Side-chain replacements in a minibinder against TonB

The target is the energy transducer TonB from Pseudomonadota.

Target sequence: MRIPAKSLFRGWCRLALAVALTGAAGTAFALERAHLVQPADLSKWWLVSSTGDPKMPSYGKGLTTPTCVAVSYRIERGGATSQIKLEKVVPDGDLGAVAIEIVKGLRYTAAQQNIGKDPVYTYVVLPFNAPDVNKGPGAAAEKQRLLDPCKIDDFKLPPA

Starting binder sequence: SIKEIAKKIYKKLMKKTGGDPKKVIELFKKILKEILKNASAEDLLEAYIKGVNIFLYIQIFAKEDEKKRKQ

Predicted starting complex, target first:
């Protein structure tokens, strides 16, 4: 009496699923540990290679106010971004949502030193409506003062 | 200033699109994408943020003109 291939396949899929969940559960729940990388060091690990299309709000608080936004994120082994979190918006306003969309759209290629294409966890400080630094050292200092509140002094990996 | 740069760009694009604010939005997106394709890796993120800042103003100007066209 022949056993139908459908029955063998379904029984095998349930056993394979249980085994795969046991092994995959360890892998899926223990995501590959990313290197914790400060913004100044990111270019040693990953380089921006392309951007997405930002979706711009037509309404919002503070869209034209000089603002800094800090966004933390993971760069995956394929160069896409994940674990995107709004850390700071100074002053308060809706430019945080714009910054999230910018980071969602970023794509990276691994730097030469990052042979293994290791994932990293980092943050970026995005200036909005900042002074034009080409107007001299006063403008550069003013831009730095705009960005200082968005520095994350105790930057850590997110909880496991 | 970013506002002044955006206003100059907006006026030029309004001329090219026959005064259609919605076409200006789409044309600016295309122009920004082309600029970013040609940017070096070192400059890409800074250029993108500057482009986004300009785009925010262009959207404000386009919305103001769209209201006037529908009056």
């Amino acid at each position: 009496m022949r056993i139908p291939a459908k029955s063998l396949f379904r029984g095998w899929c349930r056993l394979a699923l249980a085994v795969a969940l046991t092994g995959a559960a360890g892998t899926a729940f223990a995501l590959e540990r990313a290197h914790l990388v400060q913004p100044a060091d990111l270019s040693k690990w990953w380089l921006v290679s392309s951007t997405g299309d930002p979706k711009m709000p037509s309404y919002g608080k503070g869209l034209t106010t000089p603002t800094c936004v800090a966004v933390s994120y993971r760069i995956e082994r394929g160069g896409a971004t994940s674990q995107i979190k709004l850390e700071k918006v100074v002053p308060d306003g809706d430019l945080g949502a714009v910054a999230i969309e910018i980071v969602k759209g970023l794509r990276y290629t691994a730097a030469q030193q990052n042979i293994g294409k290791d994932p990293v966890y980092t943050y970026v400080v995005l200036p909005f409506n900042a002074p034009d630094v080409n107007k001299g050292p006063g403008a550069a200092a003013e831009k730095q003062r705009l960005l200082d509140p968005c520095k994350i002094d105790d930057f850590k990996l997110p909880p496991a | 200033s970013i506002k002044e740069i955006a206003k100059k760009i907006y006026k030029k694009l309004m001329k090219k699109t026959g005064g259609d604010p919605k076409k200006v939005i789409e044309l600016f997106k295309k122009i920004l994408k082309e600029i970013l394709k040609n940017a070096s890796a070192e400059d890409l993120l800074e250029a993108y943020i500057k482009g986004v800042n300009i785009f925010l103003y262009i959207q404000i100007f386009a919305k103001e003109d769209e209201k006037k066209r529908k009056q």

All structures and binding effects described here are computational predictions, and none has been measured.

1. What happens on changing binder asparagine 53 to tyrosine, in helix 3? Predicted affinity decreases sharply relative to the starting design, which remains the parent, the best design so far. Asn53 rests against target Phe128 and hydrogen bonds to the backbone of target Asn129. Tyrosine touches both residues but lacks that bond, and binder Gln59 also loses its bond to the backbone of target Pro57. A bulky ring apparently cannot substitute for a well-placed amide.

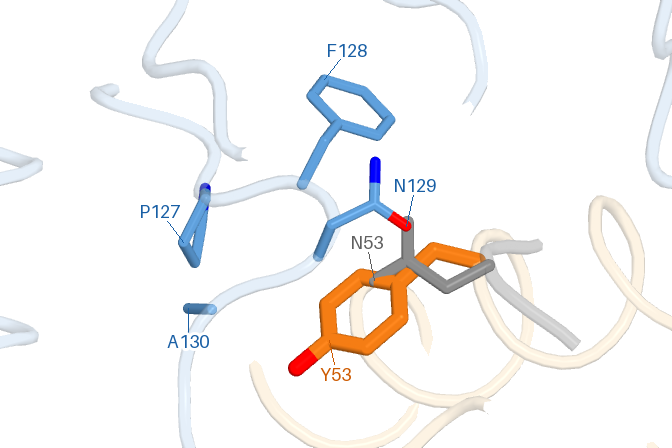
Asparagine 53 to tyrosine, with the old side chain gray, the new one orange, and target Pro127, Phe128, Asn129 and Ala130 blue. Each close-up shows one of several predicted models, with close polar atoms joined by dashes; the description keeps to bonds found in a majority of the models.

2. How does the design respond to changing valine 52 to tyrosine, also in helix 3? The replacement is predicted to be harmless but brings no gain, so the parent stays. Valine contacts target Met56 and Ile102, while tyrosine keeps Met56 and trades Ile102 for Val98 and Phe128. Binder Gln59 again loses its bond to target Pro57. One set of hydrophobic contacts seems about as good as the other.

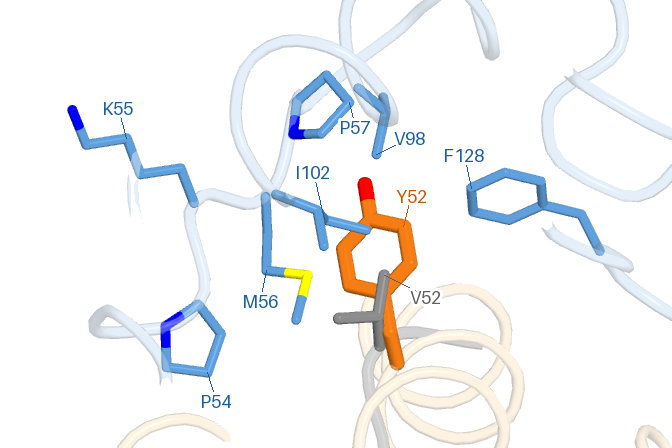
Valine 52 to tyrosine, among target residues including Met56, Val98, Ile102 and Phe128.

3. Farther along helix 3, what is the effect of changing glutamine 59 to aspartate? Predicted affinity increases, and this variant becomes the parent. Glutamine lies against target Met56 and hydrogen bonds to the backbones of Met56 and Pro57, whereas the shorter aspartate only grazes target Pro57 and Ser58. Elsewhere, binder Lys29 and Leu32 gain contact with target Met56, and binder Leu45 with target Leu126. Binder Tyr48 loses its backbone bond with target Gly52, and binder Val52 leaves Met56. The interface may settle differently, but these mixed changes do not clearly explain the gain.

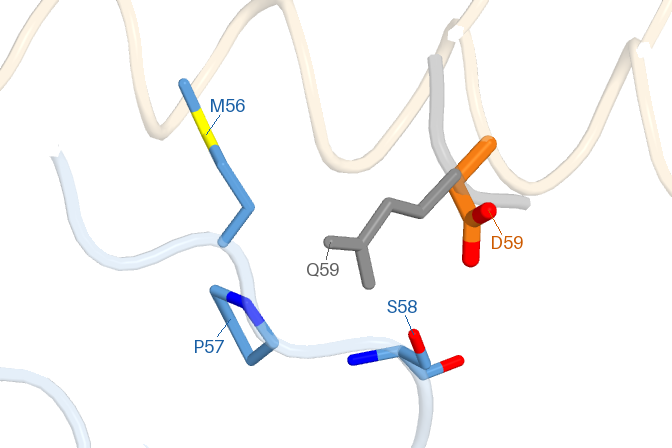
Glutamine 59 to aspartate, beside target Met56, Pro57 and Ser58.

4. With Asp59 in place, what follows from changing the adjacent isoleucine 60 to tyrosine? This is predicted to impair binding, and isoleucine is kept. Ile60 brushes target Thr64, while tyrosine finds no lasting partner. Binder Val52 and Lys63 pick up target Met56 and Ser58, respectively, but binder Leu45 loses target Leu126 and binder Tyr48 loses a bond to the backbone of target Lys55. The larger ring may shift the interface without contributing anything itself.

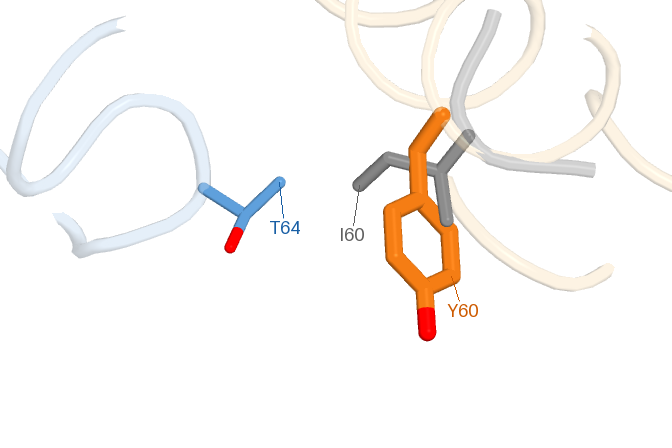
Isoleucine 60 to tyrosine, shown with target Thr64.

5. How does a variant fare that changes asparagine 53 to arginine? It comes out far behind in the prediction and is dropped. Arginine still meets target Phe128, but gives up the contact and backbone bond with target Asn129, bonding instead to the backbone of target Ala130. Binder Lys29 and Leu32 leave target Met56, and binder Tyr48 loses its bond to target Lys55. A hydrogen bond from a long, flexible side chain to the next residue seems a poor substitute.

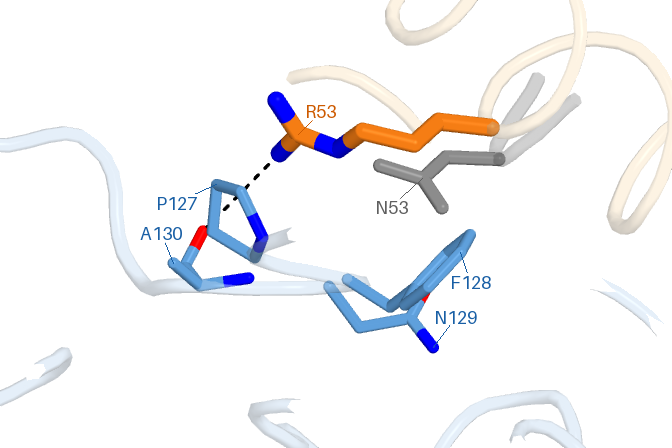
Asparagine 53 to arginine, alongside target Pro127 through Ala130.

6. What does changing leucine 44 to glutamate do, early in helix 3? Predicted affinity decreases, so the parent is retained. Leucine spreads across target Val48, Ser49, Ser50 and Thr51. Glutamate reaches only Ser50 and Thr51, although it hydrogen bonds to both the backbone and side chain of Thr51. Binder Leu45 also loses target Leu126. The new bonds probably fail to repay the lost nonpolar contact and the cost of drawing a charge out of water.

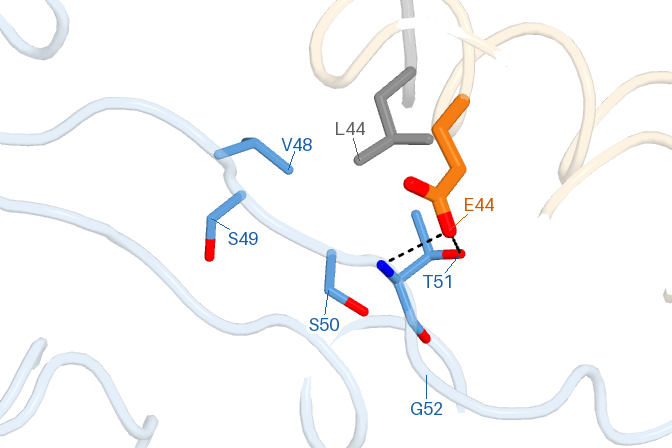
Leucine 44 to glutamate, next to target Val48 through Gly52.

7. What comes of changing tyrosine 57 to aspartate, in helix 3? The replacement is predicted to be harmful and is not carried forward. Tyrosine leans on target Thr64, which aspartate scarcely reaches, and no other contacts change. This suggests that a short, charged side chain offers too little nonpolar surface to the threonine.

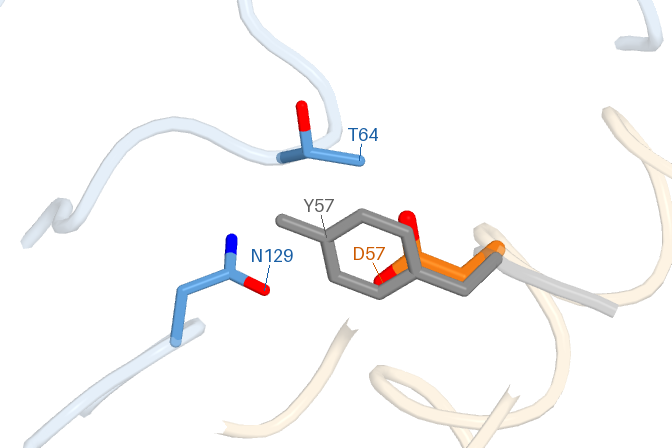
Tyrosine 57 to aspartate, with target Thr64 and Asn129.

8. In helix 2, what is the result of changing leucine 32 to tyrosine? The variant comes out behind in the prediction, and leucine stays. Leu32 sits against target Pro54 and Met56, both nonpolar loop residues, whereas tyrosine makes no consistent contact with the target. Its longer, rigid ring may be unable to occupy the space that suits leucine.

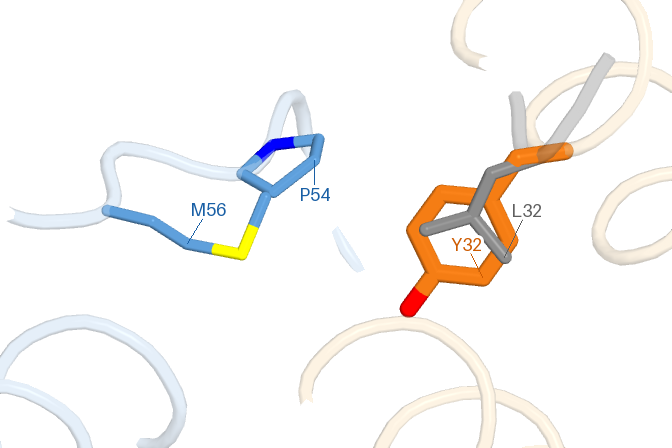
Leucine 32 to tyrosine, shown with target Pro54 and Met56.

9. Back in helix 3, what happens on changing tyrosine 57 to leucine? This is predicted to improve binding, and the new parent carries both Leu57 and Asp59. Leucine preserves the contact with target Thr64. Binder Tyr48 regains its bond to the backbone of target Gly52 and its contact with target Leu106, while binder Val52 meets target Pro54. Binder Lys29 and Leu32 lose target Met56, and binder Leu45 loses target Leu126. Leucine plausibly supplies the nonpolar surface that aspartate lacks, while letting the helix seat better than the bulkier tyrosine does.

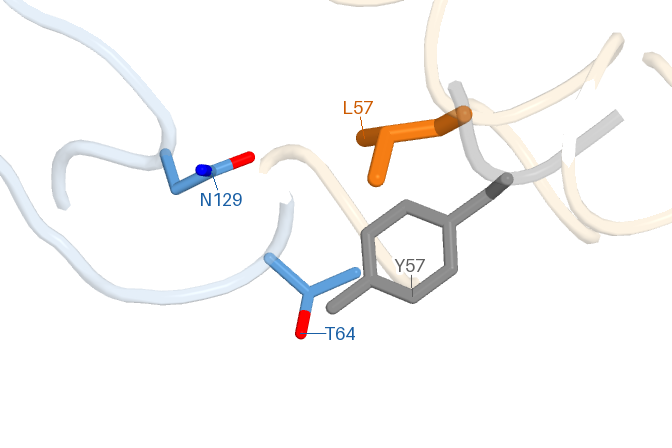
Tyrosine 57 to leucine, with target Thr64 and Asn129.

10. How does this parent respond to changing asparagine 53 to histidine? Predicted affinity decreases greatly, and asparagine is retained. Here Asn53 touches target Phe128 and Asn129 and hydrogen bonds to both the backbone and side chain of Asn129. Histidine keeps Phe128 but bonds to the backbone of target Leu63 instead. Binder Lys3 gains target Thr64 and binder Ile49 gains target Pro127 and Phe128, while binder Ile60 loses Leu63. The added contacts apparently cannot make up for releasing Asn129.

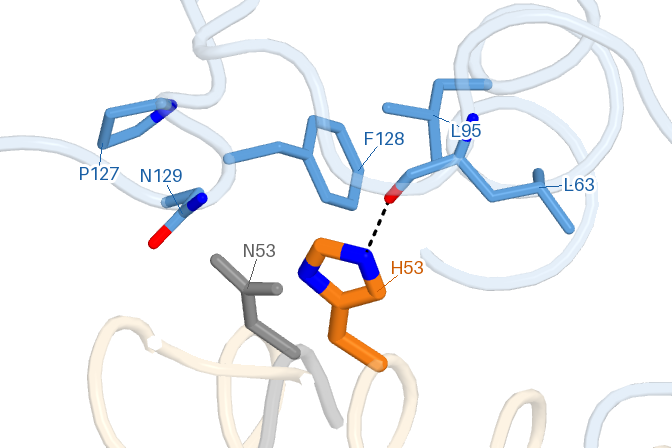
Asparagine 53 to histidine, among target residues including Leu63, Phe128 and Asn129.

11. In helix 1, what is the effect of changing isoleucine 5 to lysine? Predicted affinity is essentially unchanged, and the parent stands. Isoleucine only skims target Asp132. Lysine could in principle pair with that acidic residue but forms no stable contact, so this position appears to contribute little to the interface.

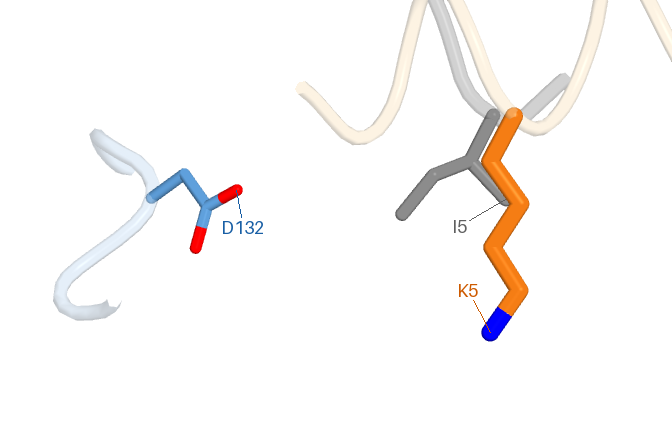
Isoleucine 5 to lysine, shown with target Asp132.

12. What follows from changing asparagine 53 to glutamine? The replacement is predicted to be very harmful and is set aside. Glutamine still touches target Phe128 and hydrogen bonds to the side chain of target Asn129, but the bond to the Asn129 backbone is gone. Binder Ile2 also loses Asn129, and binder Leu56 loses target Pro57. Glutamine carries the same amide one carbon farther out, so exact reach probably matters. Like tyrosine, arginine and histidine, it is larger than asparagine and misses that backbone bond.

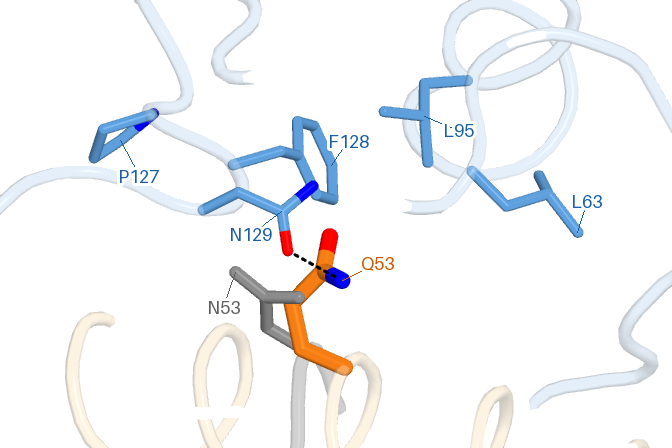
Asparagine 53 to glutamine, among target residues including Pro127, Phe128 and Asn129.

13. What does changing isoleucine 2 to leucine do, at the start of helix 1? The variant comes out level in the prediction and is not adopted. Isoleucine lies against target Asn129, whereas leucine makes only glancing contact with target Asn129 and Ala130. This contact seems to matter much less than the backbone hydrogen bond made by binder Asn53.

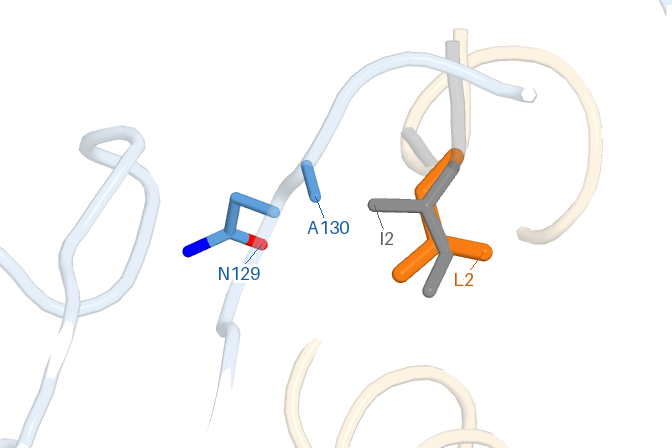
Isoleucine 2 to leucine, near target Asn129 and Ala130.

14. How does a variant fare that changes leucine 45 to glutamine, in helix 3? It is predicted to bind about as well as the parent, which is kept. Leucine contacts target Val48 and Leu106. Glutamine retains Val48, gives up Leu106 and hydrogen bonds to target Tyr108, while binder Tyr48 gains contact with target Gly52. The new polar interaction may offset the lost hydrophobic one.

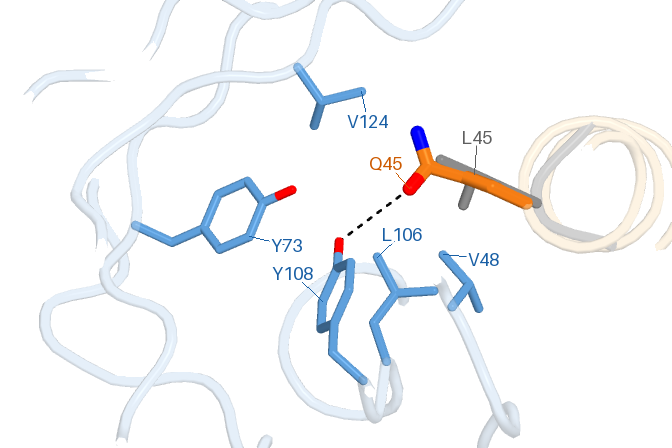
Leucine 45 to glutamine, among target residues including Val48, Leu106 and Tyr108.

15. One helical turn along, what comes of changing isoleucine 49 to valine? The replacement is predicted to be harmless, though with no advantage the parent remains. Isoleucine touches target Leu126, and valine touches both Leu126 and target Ile102. Binder Tyr48 again settles against target Gly52. A slightly smaller branched side chain appears to serve this hydrophobic patch equally well.

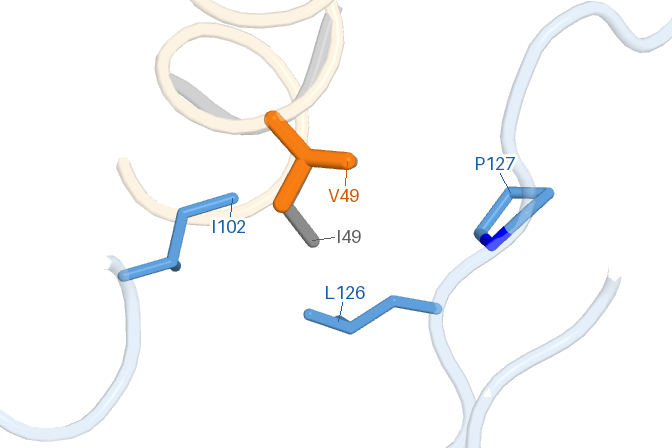
Isoleucine 49 to valine, beside target Ile102, Leu126 and Pro127.

16. What is the result of changing isoleucine 49 to threonine? Predicted affinity holds about steady, and isoleucine stays. Threonine contacts target Phe128 in place of target Leu126, which binder Leu45 now reaches. That compensation may explain why a smaller, more polar residue is tolerated.

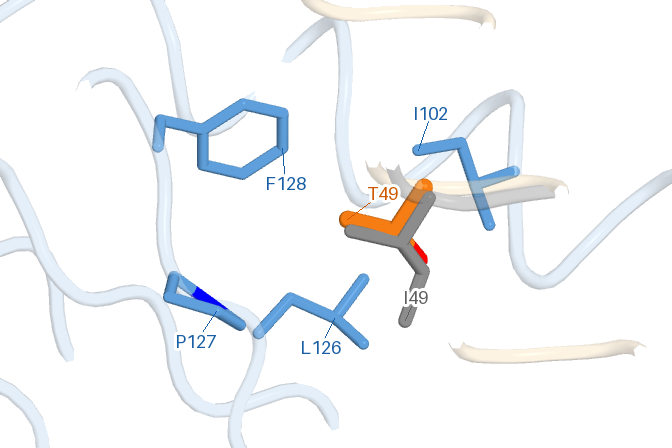
Isoleucine 49 to threonine, beside target Ile102, Leu126, Pro127 and Phe128.

The best design overall is variant 9, which combines glutamine 59 to aspartate with tyrosine 57 to leucine. It comes out far ahead of the starting design in the prediction, and its interface is modelled with confidence.

Final binder sequence: SIKEIAKKIYKKLMKKTGGDPKKVIELFKKILKEILKNASAEDLLEAYIKGVNIFLLIDIFAKEDEKKRKQ

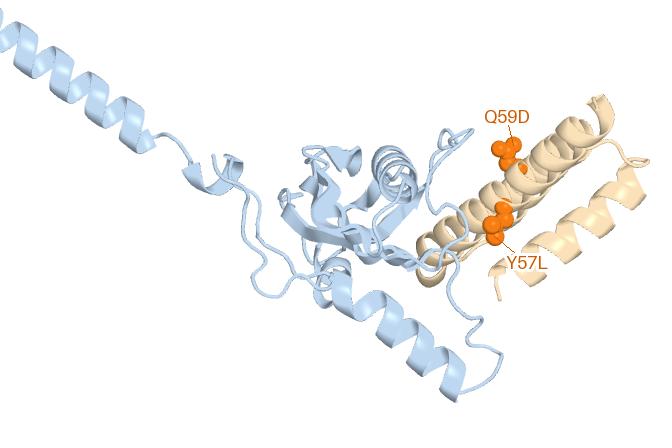
The whole final complex, with the target pale blue, the binder pale orange, and binder Leu57 and Asp59 as orange spheres.

Against this target, the predictions favor a largely hydrophobic face on helix 3 with a precisely placed asparagine. Binder Asn53 rests on target Phe128 and bonds to the backbone and side chain of target Asn129, and every larger residue tried there is predicted to impair binding severely. The predictions also favor leucine at binder position 44, along the target stretch from Val48 to Thr51, and at position 57, against target Thr64. Aspartate is preferred to glutamine at position 59, although it makes little direct contact.

The rest of the modelled face is mostly nonpolar too. Binder Tyr48 lies among target Thr51, Pro54, Ile102 and Leu106 and bonds to the backbone of target Gly52. Binder Val52, Phe55 and Leu56 gather around target Met56, and binder Leu56 and Ile60 meet target Leu63, while binder Lys63 adds a hydrogen bond to target Ser58. The roles of binder positions 48, 55, 56 and 63 rest on contacts alone, since no variant alters them.

The predictions leave room for leucine at binder position 2, lysine at 5, glutamine at 45, valine or threonine at 49 and tyrosine at 52, each tried singly. They argue against enlarging Asn53, placing glutamate at 44 or aspartate at 57, and putting tyrosine in place of the aliphatic side chains at 32 and 60.